Interviewer: The target is a DUF4276 family protein from Chlorobiales: MRRKRLFIWVEGHDDILFFNKIIRPIFRRRYDVVEVRQYAQMKKHKLEKLLLSLEELQADCLVVADIDFHPCVTSKKQYLSYRFPSVPPEKFVVVIQEIESWYLAGLTANRSKTLGVAPVRSTNQITKEIFIELKPRNHTKLGFMLEILKRYSIHTATQRNGSFKYFMNKHLLWSKDDHVTAG

The starting minibinder is: MLSDEELVKKFAHMNYEELKKELVKMGYKISESNIFELMDSFGDIEEAKKKLKKYEKESKKKQKQ

Folding the sequences together gives this model.
């Protein structure tokens, strides 16, 4: 039997934690192997060589990046195409604003209260700096992120972050597989 | 005044808040995820035009209801 493989390339450690805990299990419904790997520490030529070899193995890939300092998605995707010339543009996933906004999006109002965090209606504009301001003082950043992941609600996240909802719809077929009214 | 292609090119250089504000100003009733879908489409001008026309038609139906 041919094994279906997916490689999800992410920038840093916080992305690794998020994708391994929240996203990888959903992709395992369709792929025999799902690996989340960090590209920020790889040399460009080594990364490009690896991406070409994965294409020869017929492995699927996604490349995930924050919008960062780019003024728009178009600009970000142009940069990603330069950095990852062998990756088709439809495989780029642009997180808006940063992975911290996808973390916070999954924290329900009740769970926010339990952790001592002011509830937010939308995380579309949450930056890394705003995330730190919202973080309870009795937690480290990592500790807070781990608590969010333990109690993460995907449904809530799709209601609070538009880039996350779009990602789920496009790459995980979330709207096709979810026939239950949002609650 | 602007052609569909000129409008797409203008929108392609906007961030989320700018694009949301402009679409609302133009009378669109569009979900957040559809705004991100549009932002992701600008690498293919013909697809972006199709999406924008689709959203325009959907917005006009909602206004008449």
């Amino acid at each position: 039997m041919r094994r279906k493989r997916l490689f999800i390339w992410v920038e840093g450690h916080d992305d690794i934690l998020f994708f391994n805990k929240i996203i990888r299990p959903i992709f395992r419904r369709r792929y025999d192997v799902v690996e989340v790997r960090q590209y920020a520490q790889m040399k460009k030529h080594k990364l490009e060589k690896l991406l070409l070899s994965l294409e020869e193995l017929q492995a699927d890939c996604l490349v995930v990046a924050d919008i960062d300092f780019h003024p728009c998605v178009t600009s970000k995707k142009q940069y990603l195409s330069y950095r990852f010339p062998s990756v088709p543009p439809e495989k780029f996933v642009v997180v808006i604003q940063e992975i911290e906004s996808w973390y916070l999006a999954g924290l329900t109002a009740n769970r926010s209260k339990t952790l001592g965090v002011a509830p937010v209606r939308s995380t579309n504009q949450i930056t890394k700096e705003i995330f730190i301001e919202l973080k309870p003082r009795n937690h480290t950043k990592l500790g807070f992120m781990l608590e969010i992941l333990k109690r993460y609600s995907i449904h809530t996240a799709t209601q609070r972050n538009g880039s996350f909802k779009y990602f789920m719809n496009k790459h995980l077929l979330w709207s096709k597989d979810d026939h239950v009214t949002a609650g | 005044m602007l052609s569909d292609e000129e409008l797409v090119k203008k929108f392609a250089h906007m961030n989320y808040e700018e694009l949301k504000k402009e679409l609302v100003k133009m009378g669109y009733k569009i979900s957040e995820s559809n705004i991100f879908e549009l932002m992701d489409s600008f690498g293919d001008i013909e697809e972006a035009k199709k999406k924008l026309k689709k959203y325009e038609k959907e917005s006009k139906k909602k206004q008449k209801q």

Designer: All structures and binding effects here are computed estimates that experiments would have to confirm.

Interviewer: The first step makes E17N, F36Q and F42S in the binder. E17 hydrogen-bonds to target Q125, F36 rests against target I96, G162, S163 and Y166, and loop residue F42 grazes target T74. Is the binder improved?

Designer: It appears not; predicted binding is far worse, with no reliable placement, so the starting design stays. Polar glutamine may suit that largely nonpolar patch poorly, though any of the three could be responsible.

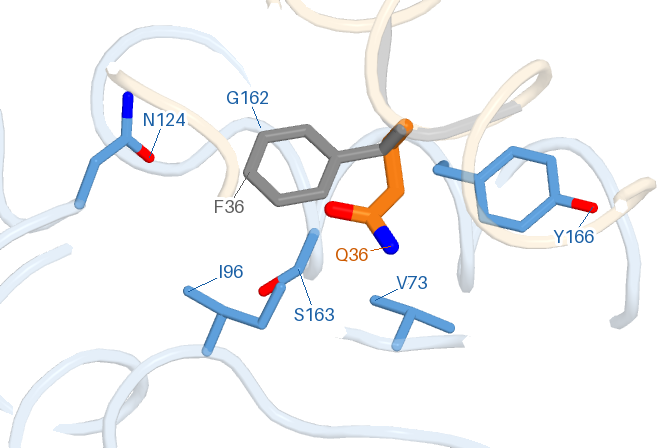
F36Q overlaid on the earlier pose, with the old side chain gray, the new orange, and target residues including I96 and Y166 blue. Each close-up shows one of several predicted models, with close polar atoms joined by dashes; only those that persist from model to model count as bonds in the text.

Interviewer: On binder helix 3, S33 touches target K165 and F36 covers that same patch. How would binding shift with S33D and F36V?

Designer: It would probably strengthen greatly, and this becomes the current lead. D33 lies against target K165 and Y166, forming a salt bridge with K165 and a hydrogen bond with N169. V36 keeps phenylalanine's partners. Binder M39 gains contact with target C72 and backbone hydrogen bonds with T74, while binder A12 and D40 each lose a backbone hydrogen bond. Charge pairing and reduced bulk may both help seat the helix.

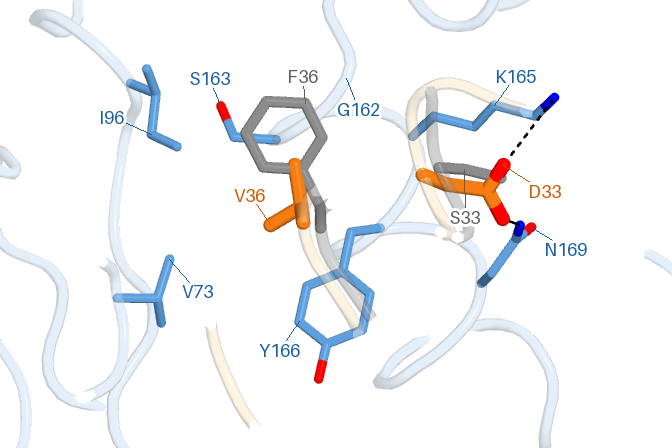
F36V and S33D with target K165, Y166 and N169.

Interviewer: Binder loop residue M14 brushes target P71 and C72. On helix 2, Y16 meets target I96 and N124, and E17 meets target Q125. Is M14W with Y16F and E17Q an upgrade?

Designer: No, a large predicted downgrade, without a convincing bound arrangement. Tryptophan might crowd the loop, but its effect isn't isolated.

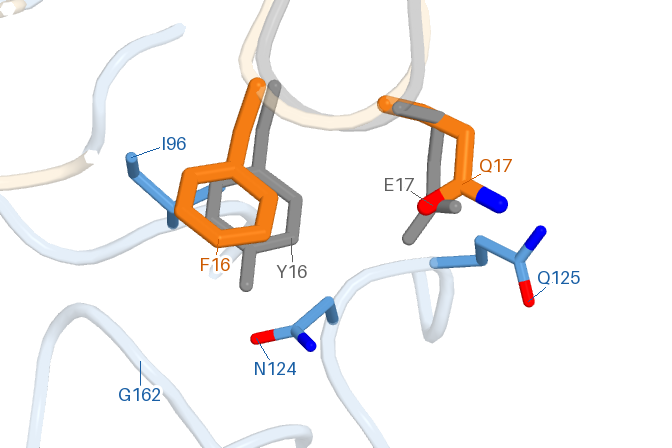
Y16F and E17Q overlaid on the earlier pose, near target I96, N124 and Q125.

Interviewer: Binder E32 hydrogen-bonds to target N124, V36 faces the target's G162 patch, and M39 contacts target C72, V73, T74 and I96. Do E32D, V36Y and M39L cost us anything?

Designer: Yes, much of the predicted binding is lost, and the placement is uncertain. Tyrosine restores bulk at 36, which may unseat the helix.

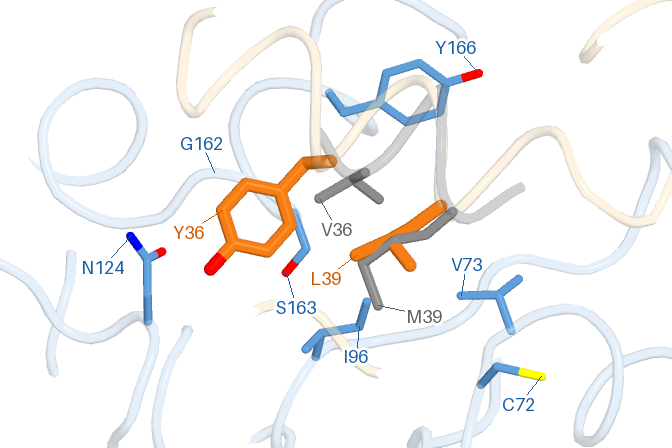
V36Y and M39L with target C72, V73, I96 and Y166.

Interviewer: In what direction, if any, would Y16F, E17Q and E32D move binding? The old residues reach target I96, N124 and Q125.

Designer: Upward, by prediction, and all three enter the current lead. F16 touches target N124 but leaves I96, Q17 still meets target Q125, and the shorter D32 keeps its hydrogen bond. These contacts don't explain the gain, but suspicion for the previous two losses shifts toward M14W and the V36Y, M39L pair.

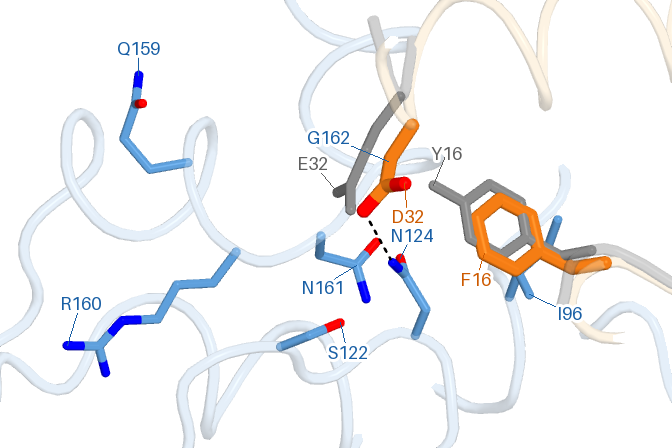
E32D and Y16F with target I96, S122 and N124.

Interviewer: H13, on binder helix 1, skims target P71, and D33 pairs with target K165. D40 forms salt bridges with target K77 and K170 and hydrogen-bonds to Y166. If H13L, D33Y and D40L were the only differences, would binding remain the same?

Designer: No, it is expected to drop sharply, and no dependable pose emerges. Removing both carboxylates probably leaves the target's lysines without partners.

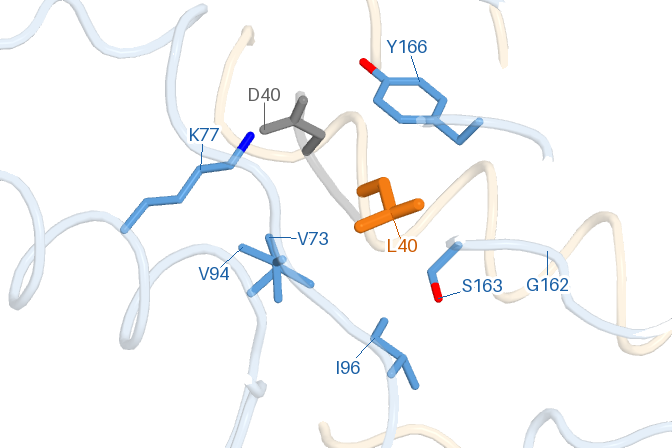
D40L with target V73, K77 and Y166.

Interviewer: Is the binder improved by H13L, F16M and V36L? H13 sits by target P71, F16 against target N124, and V36 against target I96, G162, S163 and Y166.

Designer: It appears not; modelled binding worsens greatly, with no clear docking. Even leucine may be too large at 36, though the other mutations could contribute.

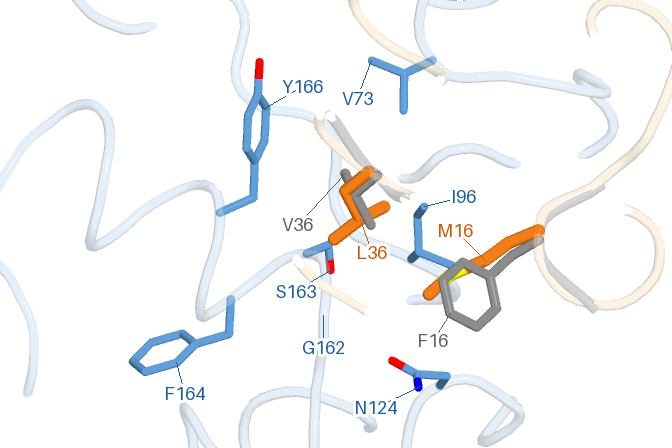
V36L and F16M overlaid on the earlier pose, near target I96, N124 and Y166.

Interviewer: Binder F16 and D32 both contact target N124, while M39 lies along target C72 to T74. How would binding shift with F16V, D32T and M39W?

Designer: It would likely weaken severely, leaving the pose unresolved. Tryptophan may not fit where the backbones meet, and valine and threonine may not reach target N124.

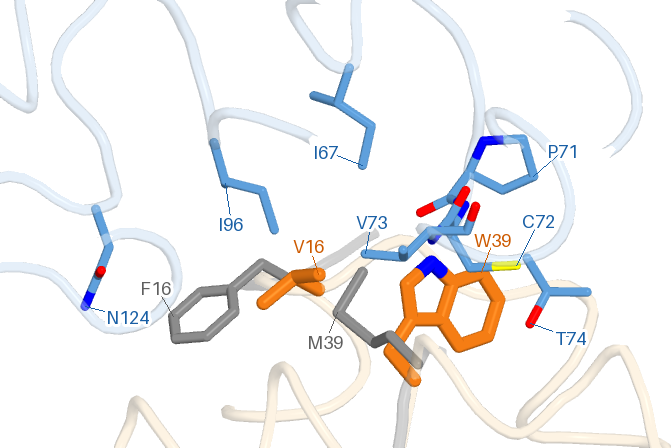
M39W and F16V overlaid on the earlier pose, near target C72, V73 and N124.

Interviewer: Binder A12 grazes target P71 and C72, and S41 grazes target T74. F42 leans on target C72 and T74, with a backbone hydrogen bond to the latter. Is A12N with S41T and F42Q an upgrade?

Designer: No, a predicted downgrade. N12 and Q42 only brush the target, and T41 makes no lasting contact. Binder M39 loses its backbone-to-backbone bond with target T74, and D40 its packing against target K77. The F42 ring may help brace this edge.

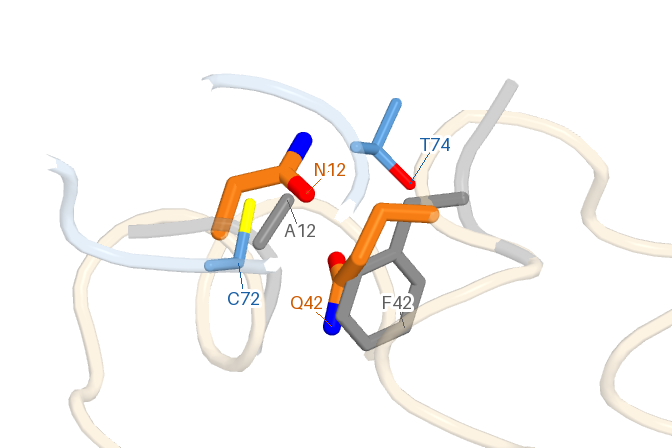
F42Q and A12N with target C72 and T74.

Interviewer: Do M14D, F16V and D33A cost us anything? M14 skims target P71 and C72, F16 meets target N124, and D33 engages target K165, Y166 and N169.

Designer: Yes, computed binding falls steeply, with no trustworthy placement. Alanine cannot make the salt bridge, which is one plausible cause.

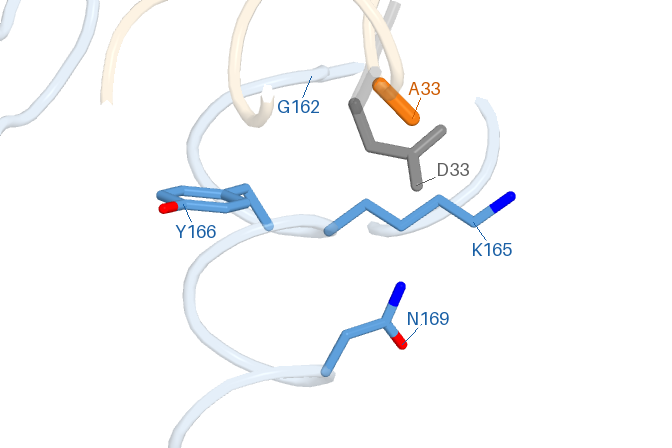
D33A overlaid on the earlier pose, near target K165, Y166 and N169.

Interviewer: In the binder's loops, M14 lightly touches target P71 and C72, and G43 target T74. Which way, if any, would M14W and G43E move binding?

Designer: Far downward, in the prediction. W14 stays marginal, and E43 only grazes target T74 and K77. The binder shifts, costing M39 its hydrogen bonds with target T74 and D40 its contact with target V73. Added bulk or the loss of glycine's flexibility could be responsible.

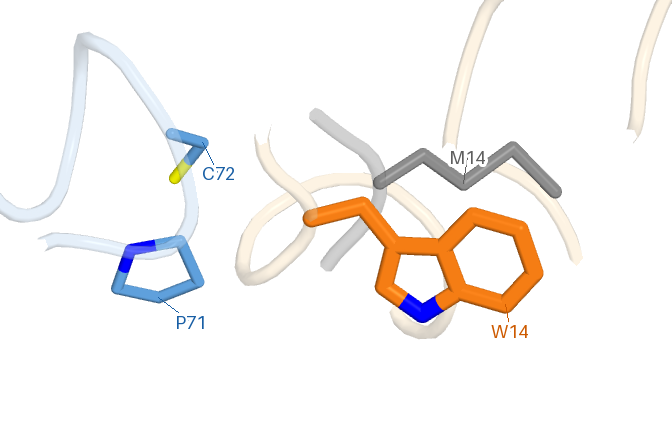
M14W with target P71 and C72.

Interviewer: Binder D32 hydrogen-bonds to target N124, and E37 rests on target Y166. With only D32Y and E37I, would binding remain the same?

Designer: No, it would probably decrease greatly, and the binder finds no definite position. Tyrosine may be too big to replace that short polar link, and beta-branched isoleucine may destabilize the helix.

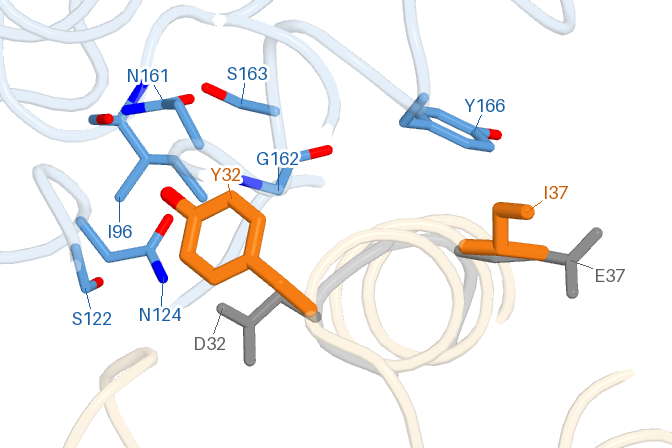
D32Y and E37I overlaid on the earlier pose, near target N124 and Y166.

Interviewer: Is the binder improved by H13K, M39Q and K51L? H13 skims target P71, M39 contacts target C72, V73, T74 and I96, and K51 on helix 4 has no consistent target partner.

Designer: It appears so; predicted binding improves, making this the current lead. K13 and L51 add no contacts. Q39 retains target C72, V73 and the backbone bonds with T74, although both it and binder V36 lose target I96. Glutamine, unbranched near the backbone like methionine, seems to fit, but the contacts leave the gain unexplained.

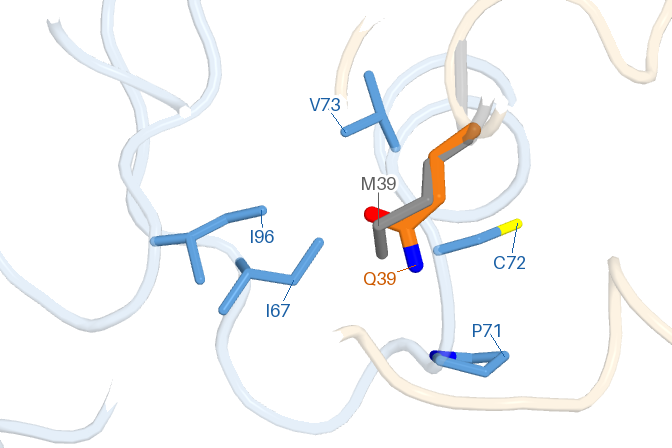
M39Q with target C72, V73 and I96.

Interviewer: Binder F16 now touches target I96 and N124, and E37 still meets target Y166. How would binding shift with F16L and E37L?

Designer: It would likely weaken a great deal, with no credible pose. Leucine may be a poor substitute for the flat ring at 16, or the negative charge at 37 may matter near the target's lysines.

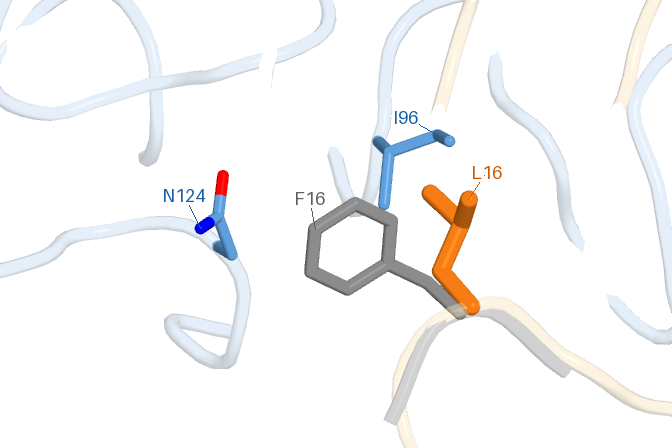
F16L overlaid on the earlier pose, near target I96 and N124.

Interviewer: Binder E37 and D40 share target Y166, and D40 also pairs with target K77 and K170. Is E37V with D40W an upgrade?

Designer: No, a major predicted downgrade, without a settled placement. Tryptophan probably crowds the site, and it cannot form those salt bridges.

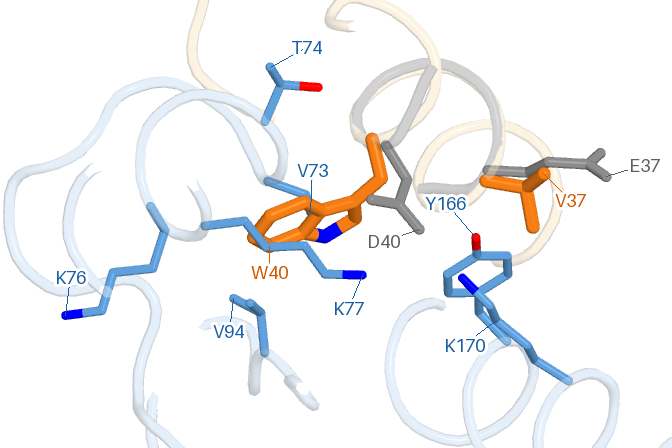
D40W and E37V overlaid on the earlier pose, near target K77, Y166 and K170.

Interviewer: Do V36F, Q39M and E47K cost us anything? V36 contacts target G162, S163 and Y166, Q39 follows target C72 to T74, and E47 on helix 4 has no stable target contact.

Designer: Yes, modelled binding suffers heavily and the pose is unreliable. Methionine served in earlier leads, so I suspect bulk at 36 or the charge reversal. The starting design accommodates F36, so any size limit depends on context.

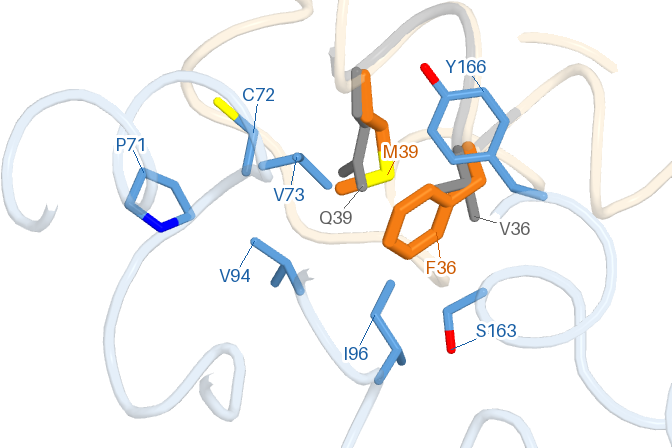
V36F and Q39M with target V73, I96 and Y166.

Interviewer: Binder D33 pairs with target K165, Q39 bonds with target T74, and D40 pairs with target K77 and K170. With only D33Y, Q39L and D40Y, would binding remain the same?

Designer: No, it is predicted to decrease greatly, with no well-defined complex. Losing both acids is again a likely reason.

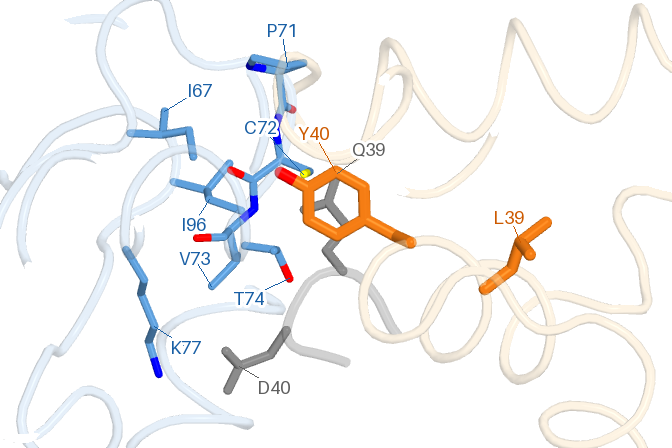
D40Y and Q39L overlaid on the earlier pose, near target V73, T74 and K77.

Interviewer: Which design is best overall?

Designer: The current lead, predicted to bind far better than the start, with a confidently modelled interface. It carries H13K, Y16F, E17Q, E32D, S33D, F36V, M39Q and K51L: MLSDEELVKKFAKMNFQELKKELVKMGYKISDDNIVELQDSFGDIEEAKKLLKKYEKESKKKQKQ

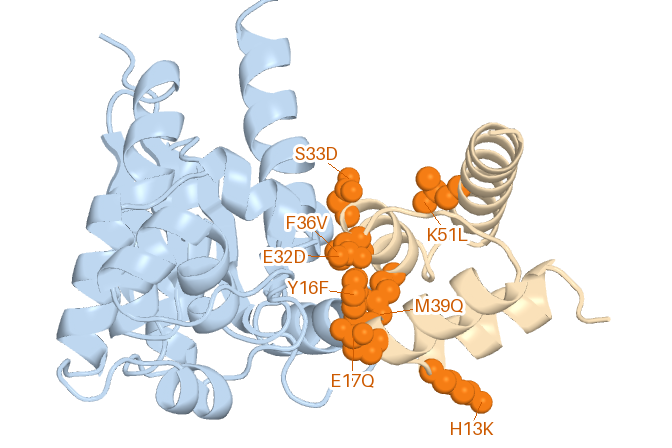
The final complex, with the target pale blue, the binder pale orange, and side chains that differ from the start as orange spheres.

Interviewer: What does this target want from a binder?

Designer: The predictions favor an interface carried by binder helix 3. They favor aspartates at 33 and 40 for target K165, K77 and K170, an acid at 32 for target N124, and glutamate at 37 beside target Y166. Position 36 suits compact valine, and 39 suits glutamine or methionine, with backbone bonds to target T74. Aromatic rings at 16 and 42 cover the flanks.

They disfavor replacing those acids with hydrophobic residues, enlarging 36, putting leucine or tryptophan at 39 or tryptophan at 14, and removing the flanking rings. Because every step combines mutations, each single-position preference remains an inference.